Student: An arginine on a loop of our target, a DUF433 domain-containing protein, pairs with two aspartates of an antibody Fv.

The target is: MTLKELEQQLLALSPGEKLQAIHLLAQSLGNHWQGIEKTPRVSGGEACIAKTRIPVWVLVEARRLGYSDADLLTSYPTITATDLANAWVYAEAHPDEIELAIERNEVA

The starting antibody is: VH: EVQLVESGGGLVQPGRSLRLSCTASGFIFRHFGMDWVRQAPGKGLEWVAEILAKYDGGHTEYAESVKGRFTISRDDSKSIVYLQMNSLRTEDTALYYCTRSQYYYDNDGDFVIMDVWGKGTTVTVSS VL: DIQMTQSPSSVSASVGDRVTITCRASQSIYDYLNWYQQKPGKAPKLLIYKASSLHSGVPSRFSGSGSGTDFTLTISSLQPEDFASYFCQQALETPWTFGGGTKVEME

Predicted complex (target, then binder):
């Protein structure tokens, strides 16, 4: 069974069922976050896209401010759509971490 | 539309000071590093200074020719990067660009991109 | 500091010509090299990053190659809008250093 064959079934889920499916899939990955790393000397050890200094929270904040995936790929030419998808999955699984990081880095 | 607009250039005598400003719009300024690069008349490009985003440590670095005389700073609330230029010399005469910069890394080291440039502001140091 | 030696300093060429510009680093910079285009009276514009990756909106007639110390920018068929100066920049470590530039001008 391919993901393409599952696509219609997944998209037909209710909003609550979609969130549960996301949570289940994230848990099945354990603590292996594809393409996201915490490197002590990179951005203070915050979760970043691997091999970059781009924290996940930076991308989340930009998205909240109305930046599309296409806008972000233009602003960060060395990252891919897969990198963004990995960041979104990470953020969904770590909402408190991301929210705290955004709050700590707001202009005051 | 991403824009960088430099200001504060002018004609000054050697030994005097000048402060350049660069106002950013169209992107989230606090998410990016900023650099100053200058170009003397009829000459090539010379990097002057960098300042990283605050979340990336806010580190500053300077070309040896300006170290101790120039200071780069940023005001993220106003989306402005500054270059304070003290003890100006005739060899500082140039068109000064601000640039948006970002760091990446891989197994071999860090890698910088300067992907957005302003139109520049002219500094002339002459007696 | 990493010195960047760029050659030639100028090229006289016609529309349709193949133009090749070289850049040599004083030490290995891996593929950490950027190319910029600067038209008279304008700010530099990023063309190529990381030796060979075209920046968004750059025509496919531009290409970059090389690693280590020797790098090449090629314009496969020169267009009228390509008459400009071209600069390489090592992107490995501060101080960021640029090549001396290559002016491509109409013959």
């Amino acid at each position: 069974m391919t993901l393409k064959e599952l696509e219609q079934q997944l998209l037909a889920l209710s909003p609550g069922e979609k969130l549960q499916a996301i949570h289940l899939l994230a848990q099945s990955l354990g603590n292996h976050w594809q393409g996201i790393e915490k490197t002590p000397r990179v951005s203070g050890g915050e979760a970043c896209i691997a091999k970059t200094r781009i924290p996940v929270w930076v991308l989340v904040e930009a998205r909240r401010l109305g930046y599309s995936d296409a806008d972000l790929l233009t602003s960060y030419p060395t990252i891919t759509a897969t990198d963004l998808a990995n960041a979104w999955v990470y953020a969904e699984a770590h909402p408190d971490e991301i929210e705290l990081a955004i709050e700590r880095n707001e202009v005051a | 539309e991403v824009q960088l607009v430099e200001s504060g250039g002018g004609l000054v005598q050697p030994g005097r000071s000048l402060r350049l400003s660069c106002t950013a719009s169209g992107f989230i300024f606090r998410h990016f590093g900023m650099d100053w690069v200058r170009q003397a008349p009829g000459k090539g490009l010379e990097w002057v200074a960098e300042i990283l985003a605050k979340y990336d440590g806010g580190h500053t670095e300077y070309a040896e020719s300006v170290k101790g005389r120039f200071t780069i700073s940023r005001d993220d609330s106003k989306s402005i990067v500054y270059l304070q230029m003290n003890s100006l010399r005739t060899e500082d005469t140039a068109l000064y660009y601000c640039t948006r910069s970002q760091y990446y890394y891989d197994n071999d080291g860090d890698f910088v991109i300067m992907d957005v440039w302003g139109k520049g502001t002219t500094v002339t140091v002459s007696s | 500091d990493i010195q960047m030696t760029q050659s030639p300093s100028s090229v006289s060429a016609s529309v349709g010509d193949r133009v090749t510009i070289t850049c040599r680093a004083s030490q290995s910079i891996y593929d950490y090299l950027n190319w910029y285009q600067q038209k008279p009276g304008k700010a530099p514009k990023l063309l190529i990053y990381k030796a060979s990756s075209l920046h968004s909106g750059v025509p496919s007639r531009f290409s970059g190659s090389g690693s280590g110390t020797d790098f090449t920018l090629t314009i496969s068929s020169l267009q009228p809008e390509d008459f400009a100066s071209y600069f390489c920049q090592q992107a490995l470590e501060t101080p960021w250093t640029f090549g001396g530039g290559t002016k491509v001008e109409m013959e």

What surrounds that arginine?

Tutor: Target R53 forms salt bridges with heavy D56 and heavy D110. Heavy CDR-H1 covers the target helix around E61, while CDR-H3 reaches K51 and the stretch from S75 to T78. All structures and binding outcomes here are predictions, with no measurements behind them.

Numbering is sequential along each chain, and residues not marked heavy or light are the target's. Each candidate is built on, and compared with, the best design so far, called the template.

Student: Does heavy D110->S + light Y49->E do anything to binding?

Tutor: Yes, it is predicted to weaken it. In the template, heavy D110 pairs with R53, and light Y49 hydrogen-bonds to the P77 backbone and rests on T78. The candidate has no reliable modelled placement, so its contacts are unknown and neither replacement can be singled out.

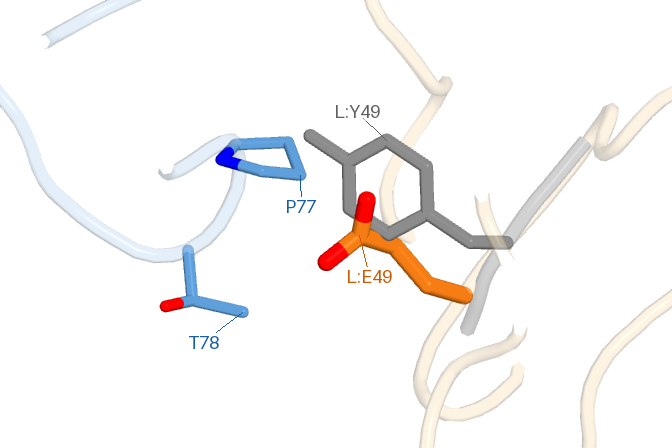
Light Y49->E near target P77 and T78, with the old side chain gray, the new one orange and target residues blue. Here and below, any dashes link polar atoms that lie close in one sampled model; only those that persist from model to model count as bonds in the text.

Student: Should I worry that heavy D56->E + heavy Q102->T might wreck binding?

Tutor: No, predicted binding is about the same, and the template stays. The glutamate only grazes R53, losing the salt bridge. The threonine still meets Y76 but drops the hydrogen bond to the S75 backbone, suggesting that bond is dispensable.

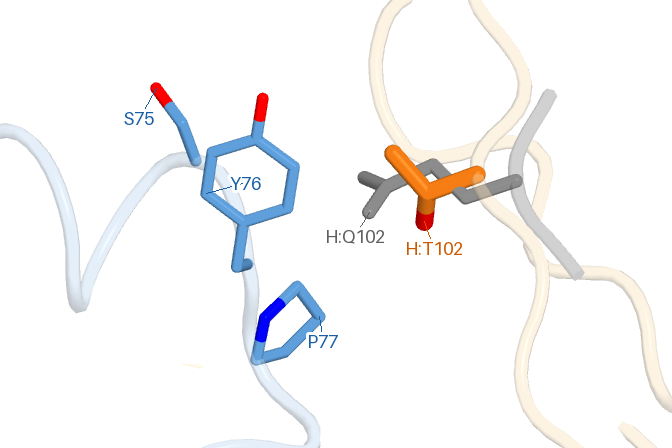
Heavy Q102->T beside target S75, Y76 and P77.

Student: After heavy D56->E + heavy D110->Y, does the antibody bind more or less avidly?

Tutor: Less avidly, by prediction. This time heavy E56 keeps the salt bridge, while heavy Y110 merely lies against R53. Losing a charged partner for the arginine is a plausible cause.

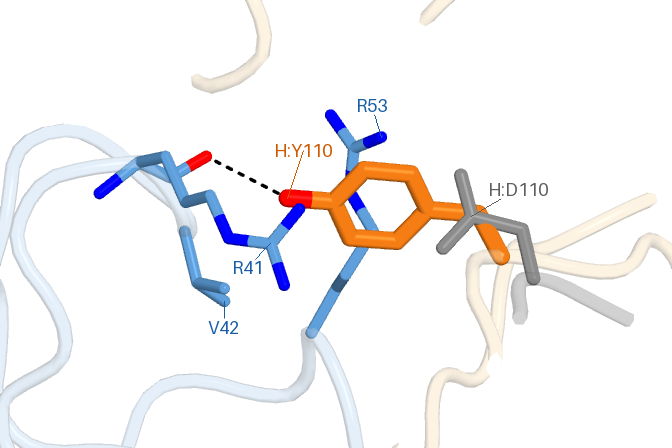
Heavy D110->Y with target R41, V42 and R53.

Student: Does heavy F32->Y + heavy Y105->Q bind more tightly or more loosely than the template?

Tutor: More loosely, as modelled. Heavy Y32 stays on Y76 and adds a hydrogen bond to the S75 backbone. Heavy Q105 still touches V42, K51 and T52 but lacks the tyrosine's hydrogen bonds to T39 and the K51 backbone, which may outweigh that gain.

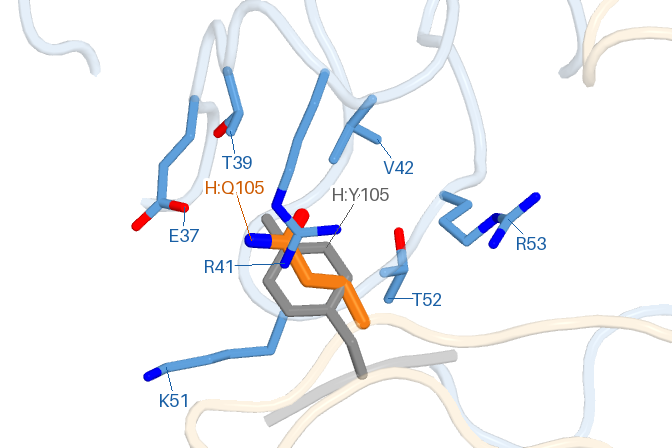
Heavy Y105->Q among target T39, V42, K51 and T52.

Student: Assume heavy Q102->R + light Y49->Q. Is binding predicted to drop?

Tutor: Yes, it is. The original residues hydrogen-bond to the backbone at S75 and P77, respectively. No trustworthy arrangement emerges for the candidate, so contacts cannot explain the drop.

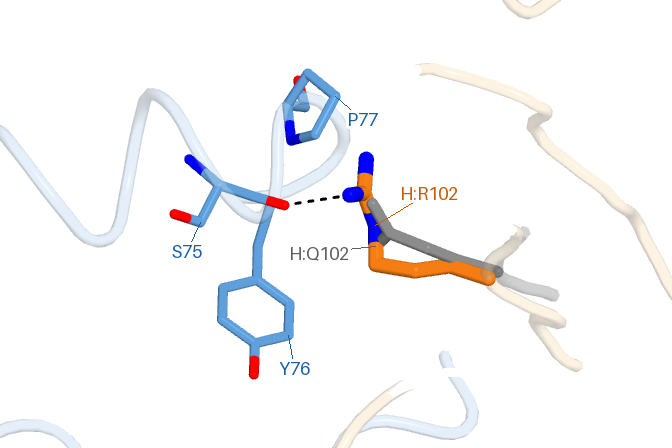
Heavy Q102->R near target S75, Y76 and P77.

Student: Does light Y30->S + light H55->Q affect binding at all?

Tutor: Yes, it strengthens predicted binding and becomes the template. Neither original residue steadily touches the target. Light S30 doesn't either, and light Q55 only brushes P77, so the contacts leave this gain unexplained.

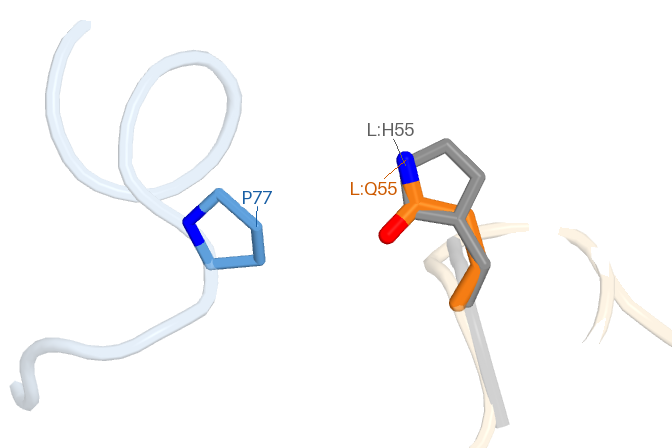
Light H55->Q beside target P77.

Student: I'm worried heavy F32->L might hurt. Should I be?

Tutor: Yes, binding is predicted to worsen greatly. Both side chains contact Y76, but leucine is smaller and not aromatic. Phenylalanine's flat ring probably fits that tyrosine better, or supports its own loop.

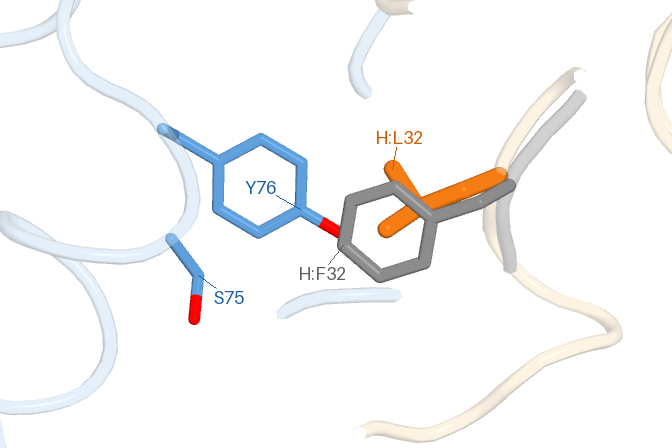
Heavy F32->L with target S75 and Y76.

Student: After heavy R30->P + heavy Y104->F, is binding more or less avid?

Tutor: Less avid, as computed. Proline touches V107 but cannot keep the arginine's salt bridge to E61. Heavy F104 keeps T78 and trades T52 for I54. Nearby, heavy F111 gains T78, while heavy Y105 loses V42 and its hydrogen bond to T39. The lost polar contacts may be the cost.

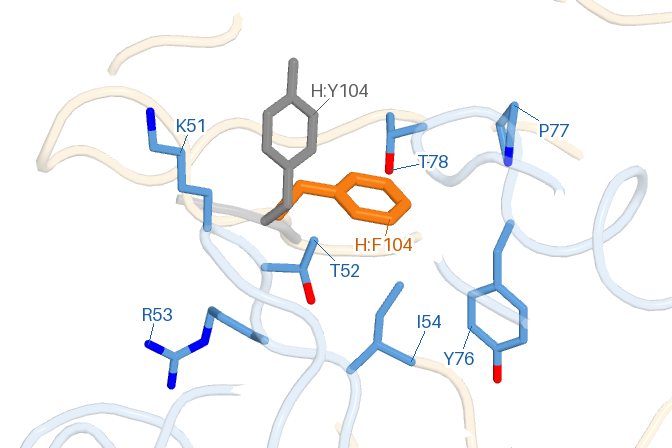
Heavy Y104->F among target T52, I54 and T78.

Student: Is heavy F111->W + light Y49->V tighter or looser than the template?

Tutor: Tighter, by prediction, and both replacements carry forward. Heavy W111 rests on T78, where phenylalanine has no steady contact. Light V49 gives up the P77 hydrogen bond and scarcely reaches T78. Heavy Y104 also gains a hydrogen bond to T78, and heavy Y55 meets S43. The larger tryptophan may take over packing from the light chain.

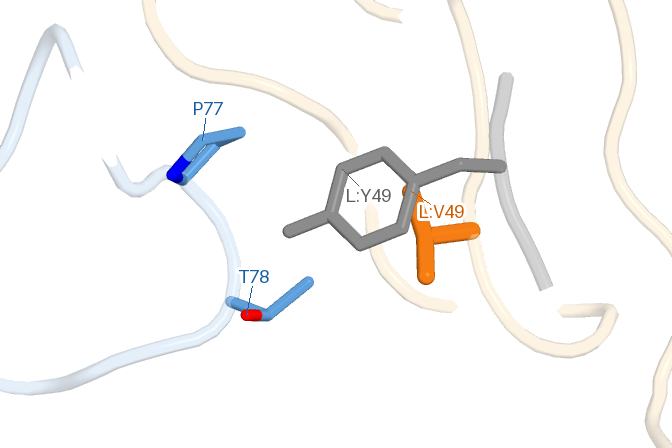
Light Y49->V beside target P77 and T78.

Student: Assume heavy A53->P + heavy D115->A. Is binding predicted to fall?

Tutor: No, it is predicted to rise, making this the template. Neither new residue steadily contacts the target, and the old aspartate only skims S75 and P77. Heavy D56 gains S43, but heavy Y55 and heavy Q102 lose hydrogen bonds to the target backbone. Contacts don't explain the result, though proline might stiffen CDR-H2.

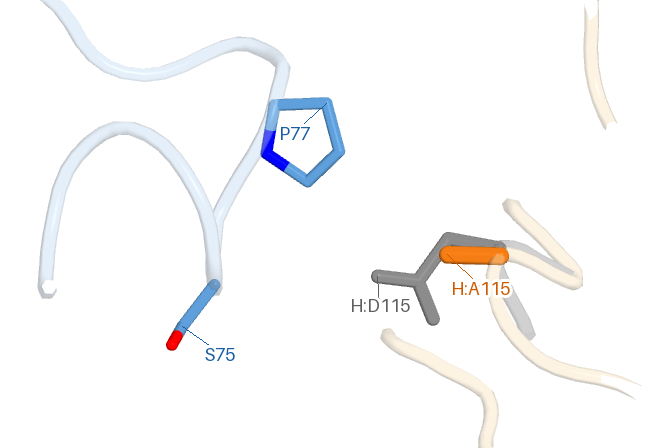
Heavy D115->A near target S75 and P77.

Student: Does heavy H31->L + heavy D56->A change binding?

Tutor: Yes, predicted binding weakens sharply. In the template, heavy H31 hydrogen-bonds to E61, and heavy D56 bonds to R53 and the S43 backbone. Nonpolar side chains cannot do either job, a likely reason, although the candidate's placement is too uncertain to inspect.

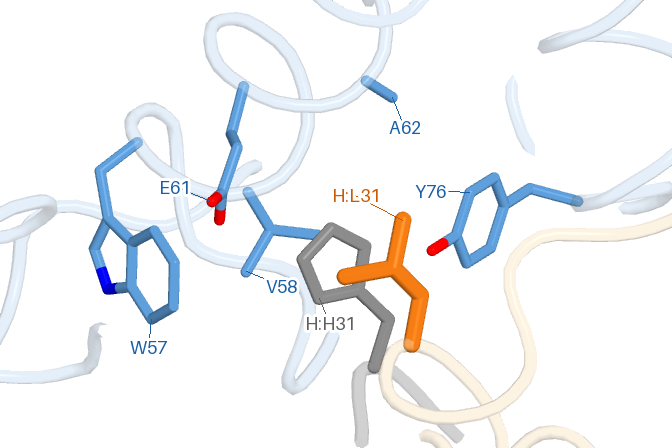
Heavy H31->L with target V58, E61 and A62.

Student: Should I fear for binding with heavy H31->F + heavy W111->F?

Tutor: Yes, it is expected to worsen. Heavy F31 spreads across W57, V58, E61 and A62 but loses histidine's hydrogen bond to E61, and heavy F111 hardly reaches T78. The broader contact on the helix apparently fails to repay those losses.

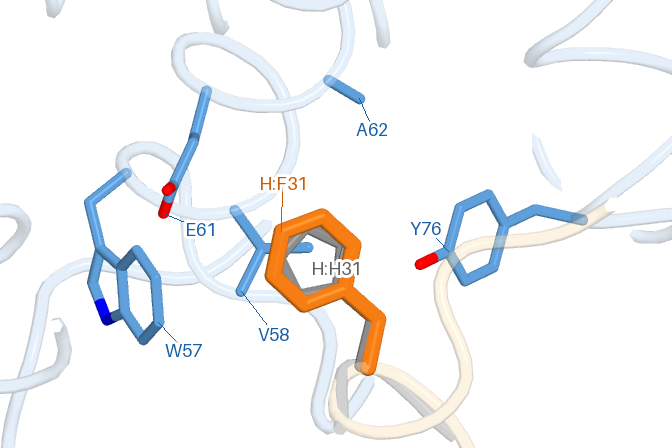
Heavy H31->F against target W57, V58, E61 and A62.

Student: After heavy F32->I + heavy D56->Q, does it bind more or less avidly?

Tutor: Far less avidly, as modelled. Isoleucine still touches Y76 but, like leucine, has no ring. Neutral glutamine hydrogen-bonds to the R53 backbone, giving up the salt bridge and the S43 contacts. Either replacement could contribute.

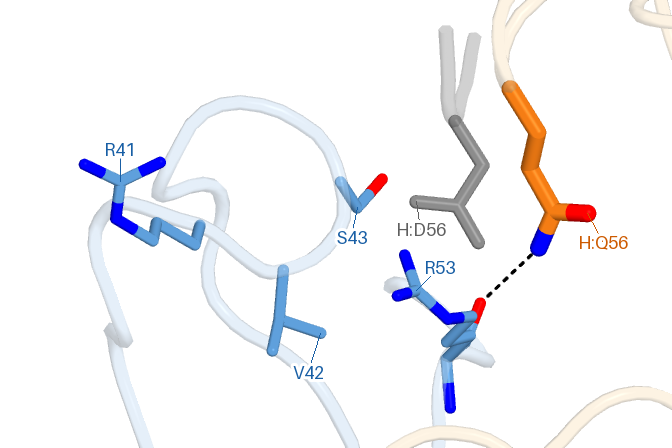
Heavy D56->Q near target S43 and R53.

Student: Does heavy H31->F + heavy D56->E hold the target more tightly or more loosely?

Tutor: More loosely, by prediction. Glutamate keeps the R53 salt bridge and hydrogen-bonds to S43, while phenylalanine again forfeits the bond to E61. That casts suspicion on losing the histidine, without isolating it.

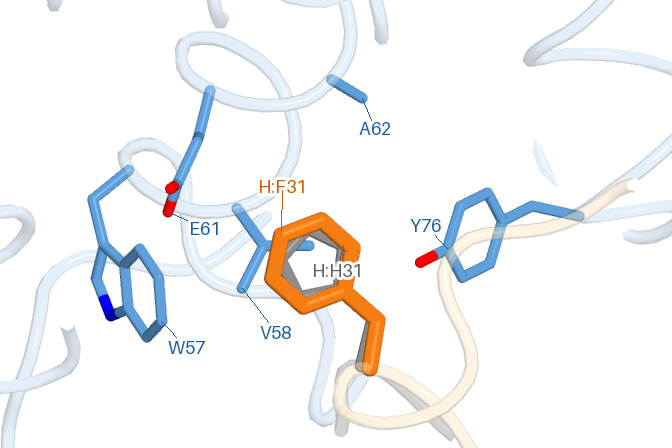
Heavy H31->F beside target W57, V58, E61 and A62.

Student: Suppose heavy D106->E is introduced. Is binding predicted to drop?

Tutor: No, it is predicted to rise, and the replacement joins the template. Aspartate just brushes K51, whereas glutamate lies against it. The extra methylene probably supplies the reach, with the same favorable charge, although no salt bridge appears.

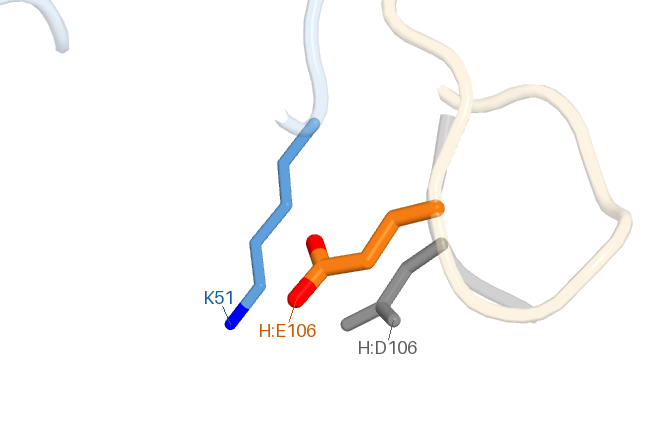
Heavy D106->E beside target K51.

Student: Does heavy Y104->F do anything on its own?

Tutor: Yes, it weakens computed binding. The ring still touches T52 and T78, but without the hydroxyl its hydrogen bond to T78 disappears. That bond seems to matter, since added contact between heavy I113 and T78 doesn't compensate.

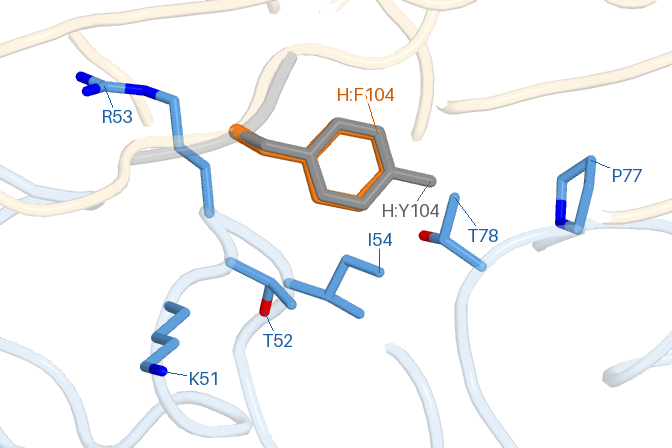
Heavy Y104->F with target T52 and T78.

Student: Should I worry about heavy Y103->W + heavy V112->L?

Tutor: Yes, binding is predicted to worsen. Tryptophan lies against R53 and makes a backbone hydrogen bond with it, where tyrosine has only a glancing touch. Heavy position 112 has no steady contact either way. Contacts are gained, so they don't account for the decline.

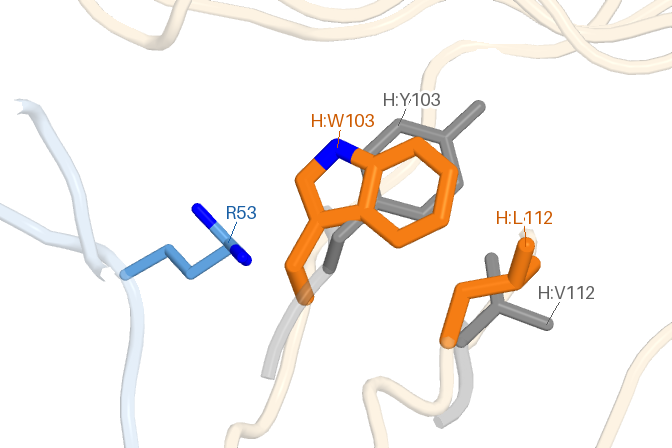
Heavy Y103->W + heavy V112->L with target R53.

Student: Which design is best overall?

Tutor: The one carrying heavy A53->P + heavy D106->E + heavy F111->W + heavy D115->A + light Y30->S + light Y49->V + light H55->Q. It is predicted to bind far better than the start, with a confidently modelled interface.

Its sequence is: VH: EVQLVESGGGLVQPGRSLRLSCTASGFIFRHFGMDWVRQAPGKGLEWVAEILPKYDGGHTEYAESVKGRFTISRDDSKSIVYLQMNSLRTEDTALYYCTRSQYYYENDGDWVIMAVWGKGTTVTVSS VL: DIQMTQSPSSVSASVGDRVTITCRASQSISDYLNWYQQKPGKAPKLLIVKASSLQSGVPSRFSGSGSGTDFTLTISSLQPEDFASYFCQQALETPWTFGGGTKVEME

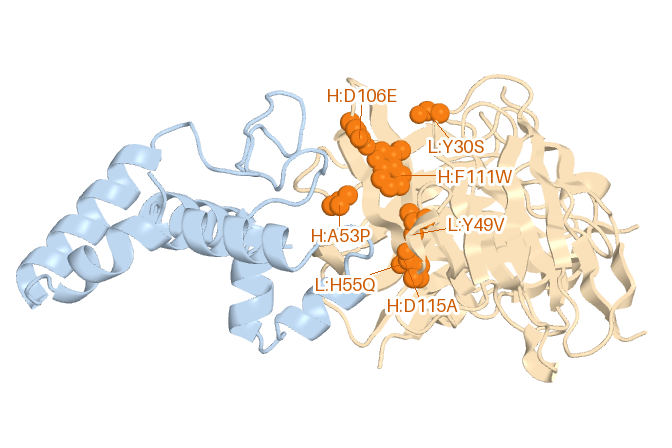
The final complex, with the target pale blue, the antibody pale orange and side chains that differ from the start as orange spheres.

Student: What does this target want from a binder?

Tutor: The predictions favor acidic side chains at heavy 56 and heavy 110 for R53, and glutamate's reach at heavy 106 for K51. On the helix, they favor heavy R30 and heavy H31 as polar partners for E61, though these positions, like the R53 partners, change only in paired replacements. Heavy I28 and heavy Y55, never varied, cover the neighboring hydrophobic surface.

They also favor well-placed aromatics: heavy F32 on Y76, heavy Y104 with its hydroxyl on T78 and, less certainly, heavy W111 on T78 and heavy Y105 by T39 and V42. They argue against aliphatic residues at heavy 32, against removing that hydroxyl, and against trading the polar partners of E61 or R53 for packing alone.